The target is an SGNH hydrolase-type esterase domain-containing protein from Scleractinia.

Target sequence: MAVRILAFGNSLTEGWCEFGTRFHPYTLKLQNLIESECKTESIDIVNRGVSGETIDEMNARLPEVLDEGGPFDIVIILGGTNDLGMRLDENGEPLFSRLRSLHELALRHSPLSVAVTVPETGYETMDGYTVVREKRLQVNALLKNFVQQCGSKMLVSDLATKLPRESLSDEDRRTLWADHLHFSPAGYDRMGEIIFEDIRHCLSKTLNA

Starting antibody Fv, numbered sequentially along each chain: VH: EVQLVQSGAEVKKPGASVKVSCKASGYNLFFFFNYWVRQAPGQGLEWIGEIFPLDDKENFNEKFKSRATLTVDTSTSTAYLELSSLRSEDTAVYYCARDFRLDYWGQGTLVTVSS VL: DIQMTQSPSSLSASVGDRVTITCKASQNIDERLAWFQQKPGKAPKGLIYSTSIRQSGVPSRFSGSGSGTDFTLTISSLQPEDFATYYCQQQYDEERTFGQGTKVEIK

Predicted starting complex, target first:
Amino acid sequence: MAVRILAFGNSLTEGWCEFGTRFHPYTLKLQNLIESECKTESIDIVNRGVSGETIDEMNARLPEVLDEGGPFDIVIILGGTNDLGMRLDENGEPLFSRLRSLHELALRHSPLSVAVTVPETGYETMDGYTVVREKRLQVNALLKNFVQQCGSKMLVSDLATKLPRESLSDEDRRTLWADHLHFSPAGYDRMGEIIFEDIRHCLSKTLNA
Amino acid sequence: EVQLVQSGAEVKKPGASVKVSCKASGYNLFFFFNYWVRQAPGQGLEWIGEIFPLDDKENFNEKFKSRATLTVDTSTSTAYLELSSLRSEDTAVYYCARDFRLDYWGQGTLVTVSS
Amino acid sequence: DIQMTQSPSSLSASVGDRVTITCKASQNIDERLAWFQQKPGKAPKGLIYSTSIRQSGVPSRFSGSGSGTDFTLTISSLQPEDFATYYCQQQYDEERTFGQGTKVEIK
Repeated sequence: MAVRILAFGNSLTEGWCEFGTRFHPYTLKLQNLIESECKTESIDIVNRGVSGETIDEMNARLPEVLDEGGPFDIVIILGGTNDLGMRLDENGEPLFSRLRSLHELALRHSPLSVAVTVPETGYETMDGYTVVREKRLQVNALLKNFVQQCGSKMLVSDLATKLPRESLSDEDRRTLWADHLHFSPAGYDRMGEIIFEDIRHCLSKTLNA
Repeated sequence: EVQLVQSGAEVKKPGASVKVSCKASGYNLFFFFNYWVRQAPGQGLEWIGEIFPLDDKENFNEKFKSRATLTVDTSTSTAYLELSSLRSEDTAVYYCARDFRLDYWGQGTLVTVSS
Repeated sequence: DIQMTQSPSSLSASVGDRVTITCKASQNIDERLAWFQQKPGKAPKGLIYSTSIRQSGVPSRFSGSGSGTDFTLTISSLQPEDFATYYCQQQYDEERTFGQGTKVEIK
């Protein structure tokens, strides 16, 4: 039986590039890396990223994705970038609560849910938007704590720390980031590498069971 | 509540310009595409272009690229379409919409170009 | 240039009928297709994006399917408020092309 992985999210999962005219999802690289490591196994990665979606829209969509496309052995969820700027007077707790709901639903349909931390944005250092950075950091901290409390049912992939934006050299930033929100194709490949490294130990257990 | 309210109807002569406004409420224009579509009388929908203020990027239907300008003023929550060098075939209802999914639409602005 | 061709151009149907509208792209557009409803004198209304995902508040009788070049909008049980013109739109390239429309009329 193939190991089935759902990649669920928004533009960063769909692989949005070039003003929405090209898509280069991280799941392409992830597929290649898993196939290279697990040469005897069939791996089916289903990408259900939809650009522009908020977490509320993702919560509304996920039940049908799980019912129609399932069962999945692993569900990987990245969301929240589109939400960060929408309610500047809210802290990260309401956004985290909506992210938690996604993972709780995923765990009713899958034995493993992977939480990808919300990466940096290029606008969070601009005047009027520095509260977005604080919200993002709080959401990521809450998400990591939640994953720890869930034990072996959840993993975190700390994309936000491992693929930064502002601390990169200008050359590295231009290589990995296409704009204030989105990666370049090379950035999406790097995201695939990061997620692979963070989940590969669970793939060995699943494939060998 | 998300709403898009457009400026009133315009009558123009060939060669003139028109500027249609689209005032948004219930959300922050900075984070959303502002999308423009038109519909000539008795015809279908025609995409004009879009602007995404967050990335400071515009994209146009090639047909309009030389004559259309899209702007957003986030301080007034208003998007604008300016179309220059008007011709009689530019007579249409002009719509603004939110997001590339076009989830909310303005009520439309009739622009009539006649001599 | 990606051209979008809808079929039929118009149809007559009764309340309760199952209605199927097709949209063909001149090249592969993956699943980057949206559907819109427009009533006379009104702005269009979004129905479906990404081929099959209903916009908020759209009744479950509306469904979309397809991939690549061939796409379908289905209304499982036509209601009086569904008599309108329906448009598809490709969102794959920078032209964002609409289909020519399909008018659904009361029989």

All structures and binding effects described here come from computer prediction, not from laboratory measurement.

Q: VL Tyr92, in CDR-L3, only grazes target Gly20 and Thr21. Would predicted binding be better or worse after VL Tyr92Gln?

A: Neither, it should be similar. Glutamine grazes the same residues, suggesting that the ring contributes little here. The starting design remains the parent sequence, the best so far on which each step builds.

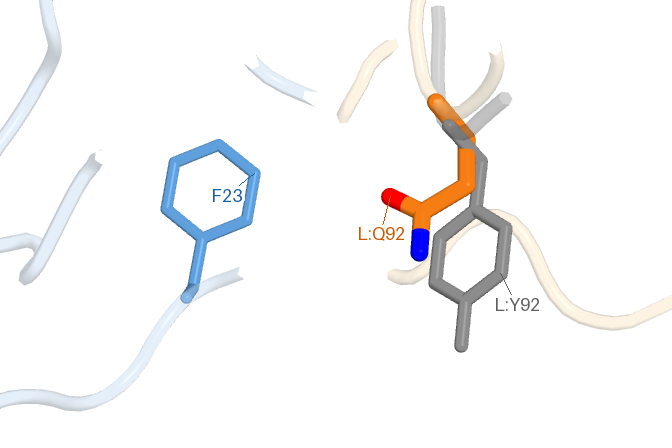
VL Tyr92Gln near target Phe23, with the old side chain gray, the new one orange and target residues blue. Dashes in these pictures mark polar contacts in a single prediction; the text follows the consensus of the predictions, so the two can differ.

Q: VL Ile53, in CDR-L2, rests against target Val50 and Arg61. Say whether VL Ile53Asp raises predicted binding.

A: It doesn't; it lowers it sharply, and the mutation is dropped. No reliable complex emerges. An acid might pair with target Arg61, but placing it beside hydrophobic Val50 and acidic Glu53 plausibly costs more.

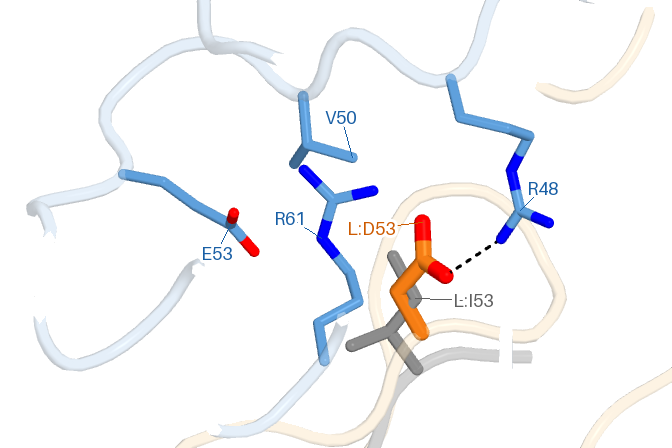
VL Ile53Asp with target Arg48, Val50, Glu53 and Arg61.

Q: VH Phe31, in CDR-H1, contacts target Gly85, Tyr123 and Tyr129. VH Asp55, in CDR-H2, lies against the like-charged target Asp179. Is VH Phe31Val + VH Asp55Tyr predicted to bind more strongly?

A: No, it appears to bind far more weakly, and is discarded. The model cannot place it with confidence. Valine may leave a gap, or tyrosine may crowd the target loop; the two effects cannot be separated.

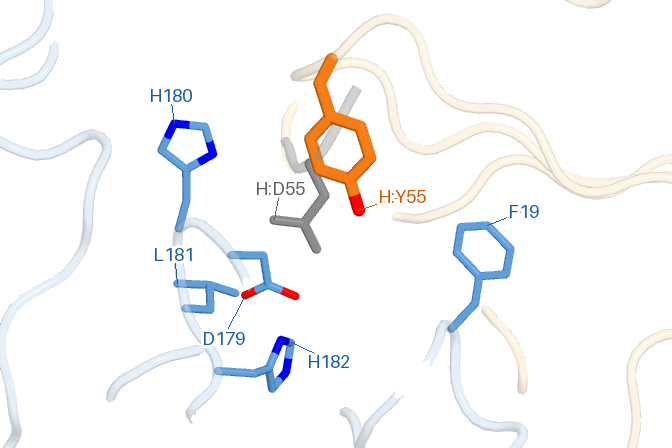
VH Asp55Tyr laid onto the parent's pose, with target Phe19 and Asp179 through His182.

Q: VH Leu29, in CDR-H1, has no lasting target contact, and VL Asp93, in CDR-L3, brushes target Thr21. Report the expected binding outcome of VH Leu29Ile + VL Asp93Ser.

A: Likely improved, and both mutations enter the parent sequence. Their own contacts are unchanged, while VH Phe30 gains target Tyr123 and VL Glu31 comes near the like-charged target Glu14. An indirect effect on loop shape is possible, but the contacts give no clear explanation.

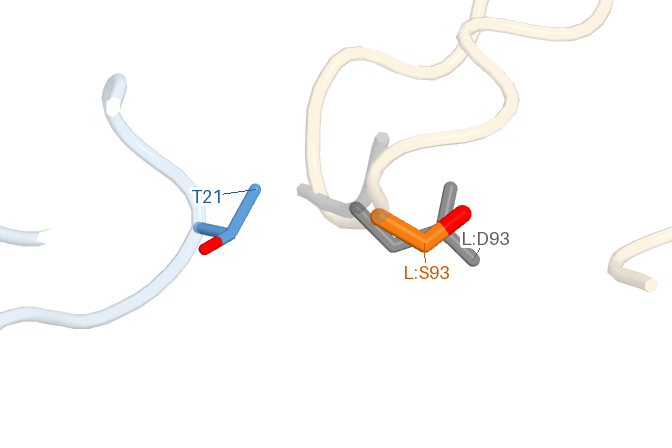
VL Asp93Ser beside target Thr21.

Q: VH Arg101, in CDR-H3, lies against target Gly52, hydrogen-bonds to its backbone and forms a salt bridge with target Glu57. Claim: the model makes VH Arg101Gly a better binder than the parent sequence. Agree or disagree?

A: Disagree; it is predicted to bind much worse, so arginine stays. No dependable pose is found. Glycine removes the long, positively charged side chain and may loosen the loop, probably costing it an anchor.

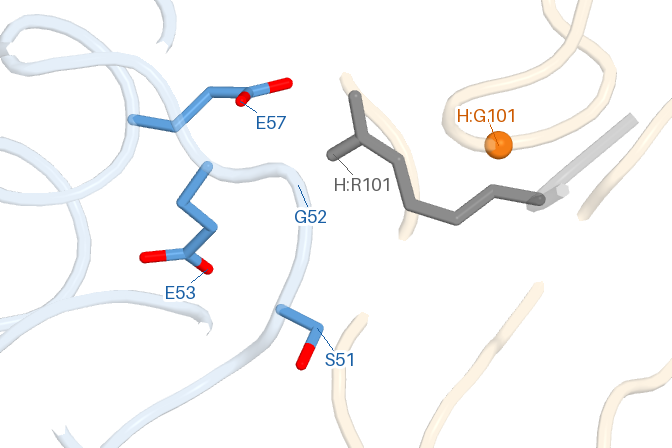
VH Arg101Gly laid onto the parent's pose, with target Ser51, Gly52, Glu53 and Glu57.

Q: VH Lys57, in CDR-H2, leans on target Phe19. Does VH Lys57Tyr confer improved recognition in the prediction?

A: Yes, predicted recognition improves, and the mutation is kept. Tyrosine also meets target Phe19, and its ring probably suits that partner better than a flexible, charged lysine. VH Asp55 now reaches Phe19 as VH Glu50 and Asn59 leave it. VH Asn28 gains a hydrogen bond to target Tyr129, and VH Phe30 loses target Tyr123.

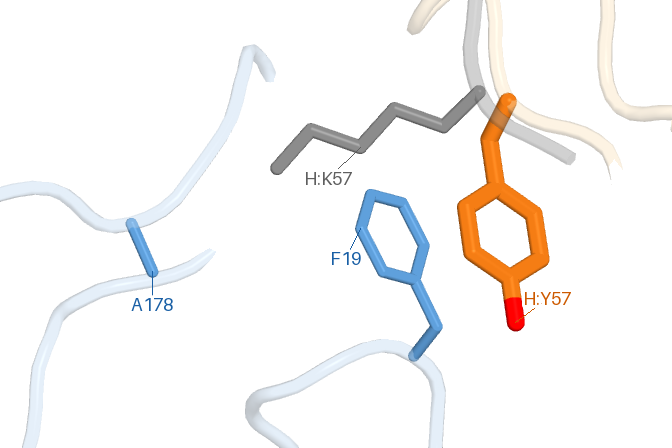
VH Lys57Tyr with target Phe19 and Ala178.

Q: VL Ile53 still contacts target Val50 and Arg61, and VL Tyr92 skims target Gly20 and Thr21. Would modelled binding be better or worse after VL Ile53Ala + VL Tyr92Lys?

A: Neither, it should be similar, and the parent sequence stands. Lysine skims the same residues, alanine just reaches target Arg61, and VL Ser50 takes over target Val50. Since a small side chain seems tolerable, the earlier aspartate probably suffered from its charge more than from lost bulk.

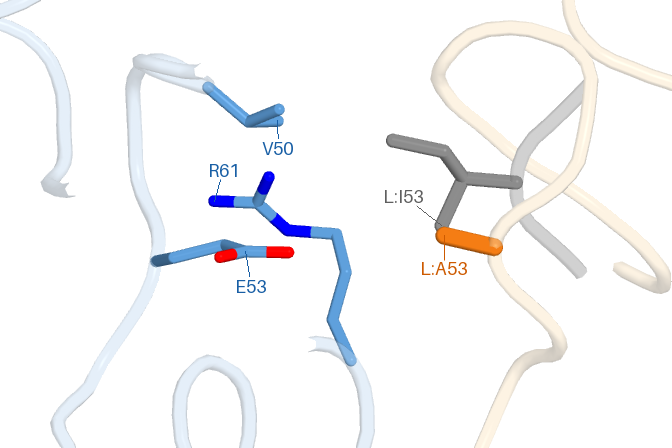
VL Ile53Ala with target Val50, Glu53 and Arg61.

Q: VH Phe52, in CDR-H2, touches target Phe19, and VL Glu94, in CDR-L3, touches target Thr21. Say whether VH Phe52Tyr + VL Glu94Leu raises expected binding.

A: It does, in the model, and both carry forward. Each keeps its partner. Tyrosine preserves the ring while adding a hydroxyl, and leucine may suit threonine's methyl group better than a carboxylate does. Either could account for the gain.

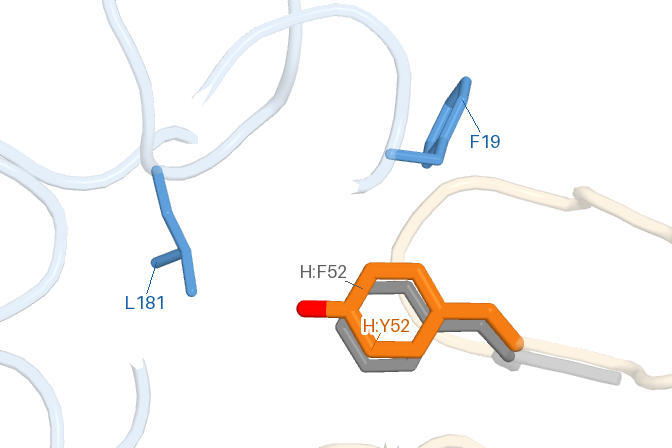
VH Phe52Tyr with target Phe19 and Leu181.

Q: VH Leu54, in CDR-H2, nestles against target Tyr123, His180 and Leu181, with a backbone hydrogen bond to His180. VH Phe100, in CDR-H3, covers target Trp16, Ser51 and Gly52. Is VH Leu54Trp + VH Phe100Tyr predicted to bind more strongly?

A: No, it appears to bind much more weakly, and neither is kept. Tryptophan reaches target Gly122 and Met126 but gives up Leu181 and the hydrogen bond. Tyrosine only grazes target Trp16, and VH Phe30 loses target Tyr129. One or both sites may lack room for a larger side chain.

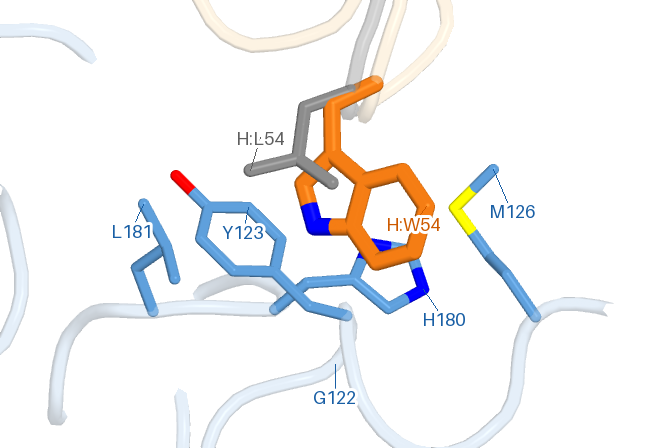
VH Leu54Trp with target Gly122, Tyr123, Met126, His180 and Leu181.

Q: VH Phe33, in CDR-H1, contacts target Trp16 and Phe19. VH Asp55 now touches target Phe19, Asp179 and His180, hydrogen-bonding to the histidine's side chain and backbone. Report the expected binding outcome of VH Phe33Trp + VH Asp55Val.

A: Likely severely impaired, so the parent sequence is unchanged. Valine cannot make those hydrogen bonds, and tryptophan retains only target Trp16. VH Tyr52 and VL Arg96 also lose target Phe19. These losses plausibly outweigh removing the repulsion from target Asp179.

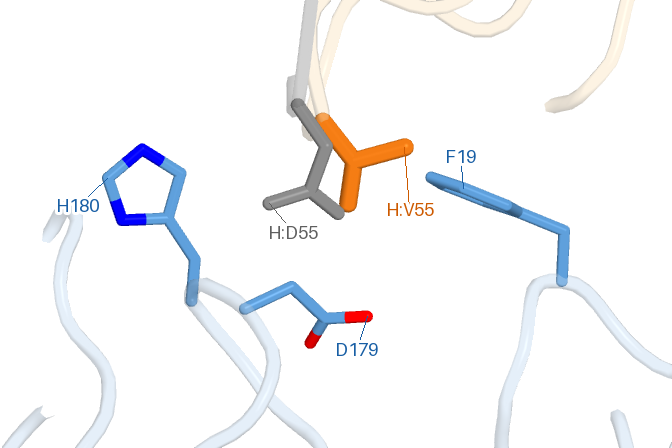
VH Asp55Val with target Phe19, Asp179 and His180.

Q: VH Phe31 still lies against target Gly85, Tyr123 and Tyr129. Claim: VH Phe31Ile is computed to bind better than the parent sequence. Agree or disagree?

A: Disagree; it is predicted to bind worse, and is set aside. The pose shifts, with isoleucine meeting target Asn82, Tyr123 and Leu181. Some contacts appear nearby, but hydrogen bonds are lost from VH Asn28 to target Tyr129 and from VH Arg101 to target Gly52. With these neighbors, the shift seems to cost more than it returns.

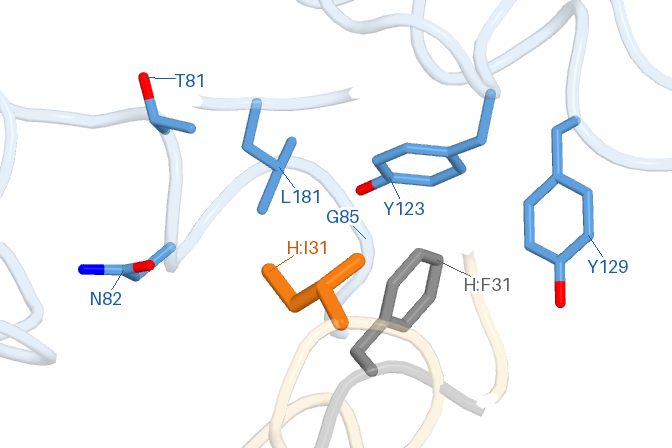
VH Phe31Ile with target Thr81, Asn82, Gly85, Tyr123, Tyr129 and Leu181.

Q: VH Asp55 hydrogen-bonds to target His180 beside Asp179, and VH Tyr57 rests on target Phe19. Does VH Asp55Ser + VH Tyr57Leu confer improved recognition in the model?

A: No, predicted recognition worsens, and both are dropped. Serine hydrogen-bonds to target Asp179 and the His180 backbone, but loses the histidine's side chain. Leucine touches target Phe19 and Asp179, while VH Tyr52 loses Phe19. Less aromatic packing or a weaker hold on His180 could explain the decline.

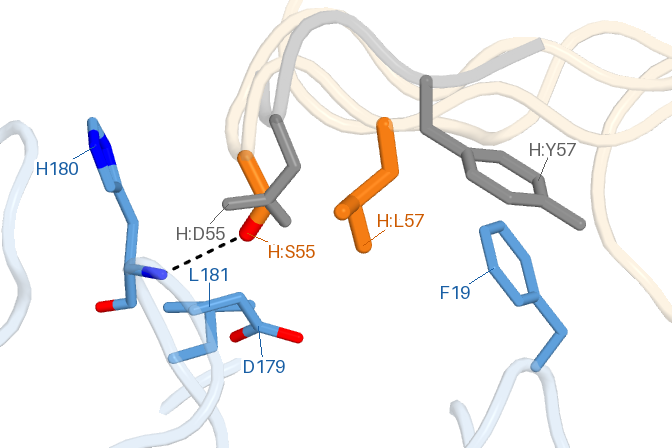
VH Asp55Ser + VH Tyr57Leu with target Phe19, Asp179, His180 and Leu181.

Q: VH Phe31 contacts target Gly85, Tyr123 and Tyr129, its neighbor VH Phe32 brushes target Met86, and VL Ile53 contacts target Val50 and Arg61. Would predicted binding be better or worse after VH Phe31Thr + VH Phe32Ile + VL Ile53Leu?

A: Much worse, apparently, and none is retained. Threonine meets target Tyr123 and Leu181, and isoleucine just reaches target Gly52. Leucine makes no stable contact, and VL Tyr49 loses target Val50. Thinner packing on both chains is a plausible cause, though no single mutation can be blamed.

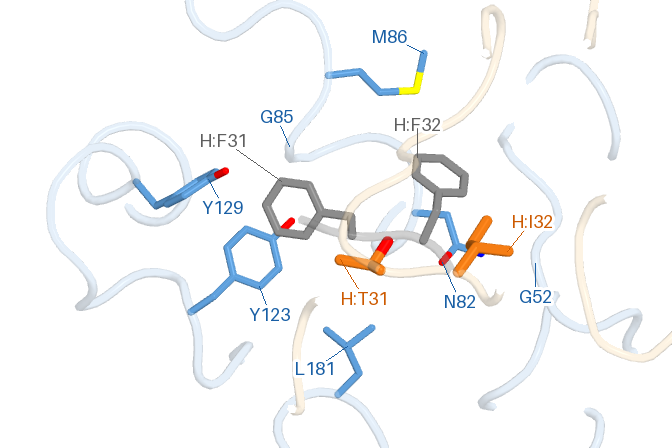
VH Phe31Thr + VH Phe32Ile with target Gly52, Asn82, Gly85, Met86, Tyr123, Tyr129 and Leu181.

Q: VH Phe31 touches target Gly85, Tyr123 and Tyr129; VH Leu54 touches target Tyr123, His180 and Leu181; and VH Phe100 touches target Trp16, Ser51 and Gly52. Say whether VH Phe31Ile + VH Leu54Ile + VH Phe100Pro raises predicted binding.

A: It does, and all three join the parent sequence. The pose shifts, and VH Ile31 again meets target Asn82, Tyr123 and Leu181. VH Ile54 keeps leucine's partners without the backbone hydrogen bond, VH Pro100 retains target Trp16 and Ser51, and VH Asn28 hydrogen-bonds to target Tyr123. Because VH Phe31Ile alone lowered predicted binding, one or both companions make the difference, perhaps by fitting the shifted pose or stiffening CDR-H3.

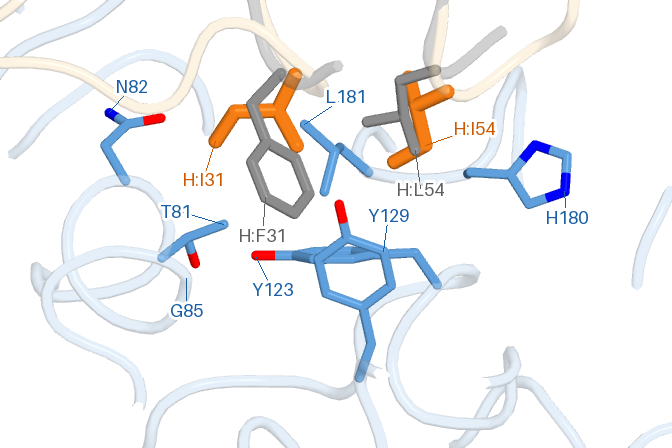
VH Leu54Ile + VH Phe31Ile with target Thr81, Asn82, Gly85, Tyr123, Tyr129, His180 and Leu181.

Q: VH Ile54 sits against target Tyr123, His180 and Leu181, while VH Leu102, in CDR-H3, has no consistent target contact. Is VH Ile54Leu + VH Leu102Lys predicted to bind more strongly?

A: No, it appears to bind far more weakly, and is discarded. Leucine keeps the same partners, and lysine forms a salt bridge with target Glu53. However, VH Pro100 loses target Trp16, VL Leu94 loses target Phe19, and VL Tyr49 loses a hydrogen bond to target Glu14. Lysine may disturb CDR-H3, though the reversion could also contribute.

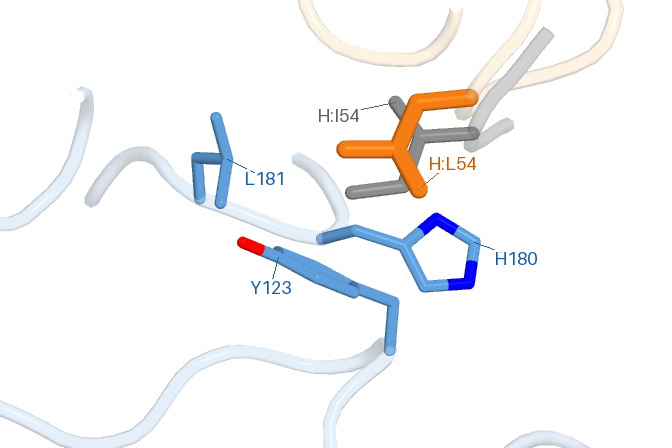
VH Ile54Leu with target Tyr123, His180 and Leu181.

The best design comes from step 14 and is predicted to bind far better than the start, in a confidently modelled complex. It carries VH Leu29Ile + Phe31Ile + Phe52Tyr + Leu54Ile + Lys57Tyr + Phe100Pro and VL Asp93Ser + Glu94Leu.

Final sequence: VH: EVQLVQSGAEVKKPGASVKVSCKASGYNIFIFFNYWVRQAPGQGLEWIGEIYPIDDYENFNEKFKSRATLTVDTSTSTAYLELSSLRSEDTAVYYCARDPRLDYWGQGTLVTVSS VL: DIQMTQSPSSLSASVGDRVTITCKASQNIDERLAWFQQKPGKAPKGLIYSTSIRQSGVPSRFSGSGSGTDFTLTISSLQPEDFATYYCQQQYSLERTFGQGTKVEIK

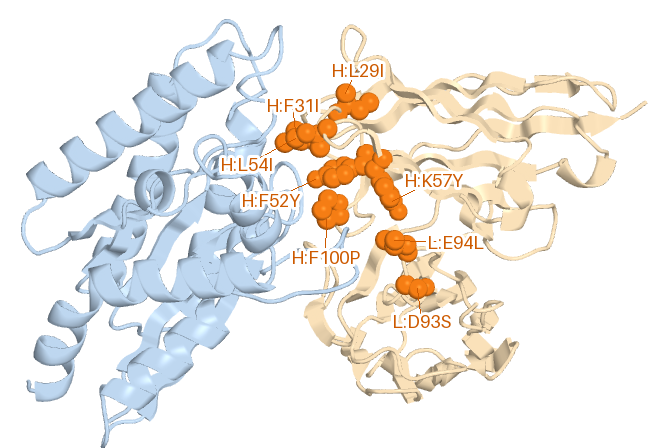
The whole final complex, with the target pale blue, the binder pale orange and side chains that differ from the start as orange spheres.

The predictions favor surrounding target Phe19 with aromatic rings at VH 33, 52 and 57, supported by VL Leu94 and a backbone hydrogen bond from VL Arg96. At target Tyr123 and Leu181 they favor isoleucines at VH 31 and 54, in combination with VH Pro100 against target Trp16, while VH Phe30 covers target Tyr123, Met126 and Tyr129.

They also favor keeping two polar residues: VH Asp55, which bonds to target His180 despite the neighboring acid, and VH Arg101, which ends up against target Val50 and the Ser51 backbone. VL 92 appears permissive. Avoid aspartate at VL 53, glycine at VH 101, and isoleucine at VH 31 without its companions. Be wary of tryptophan at VH 33 or 54 and lysine at VH 102, although these fared poorly in combinations and are never tested alone.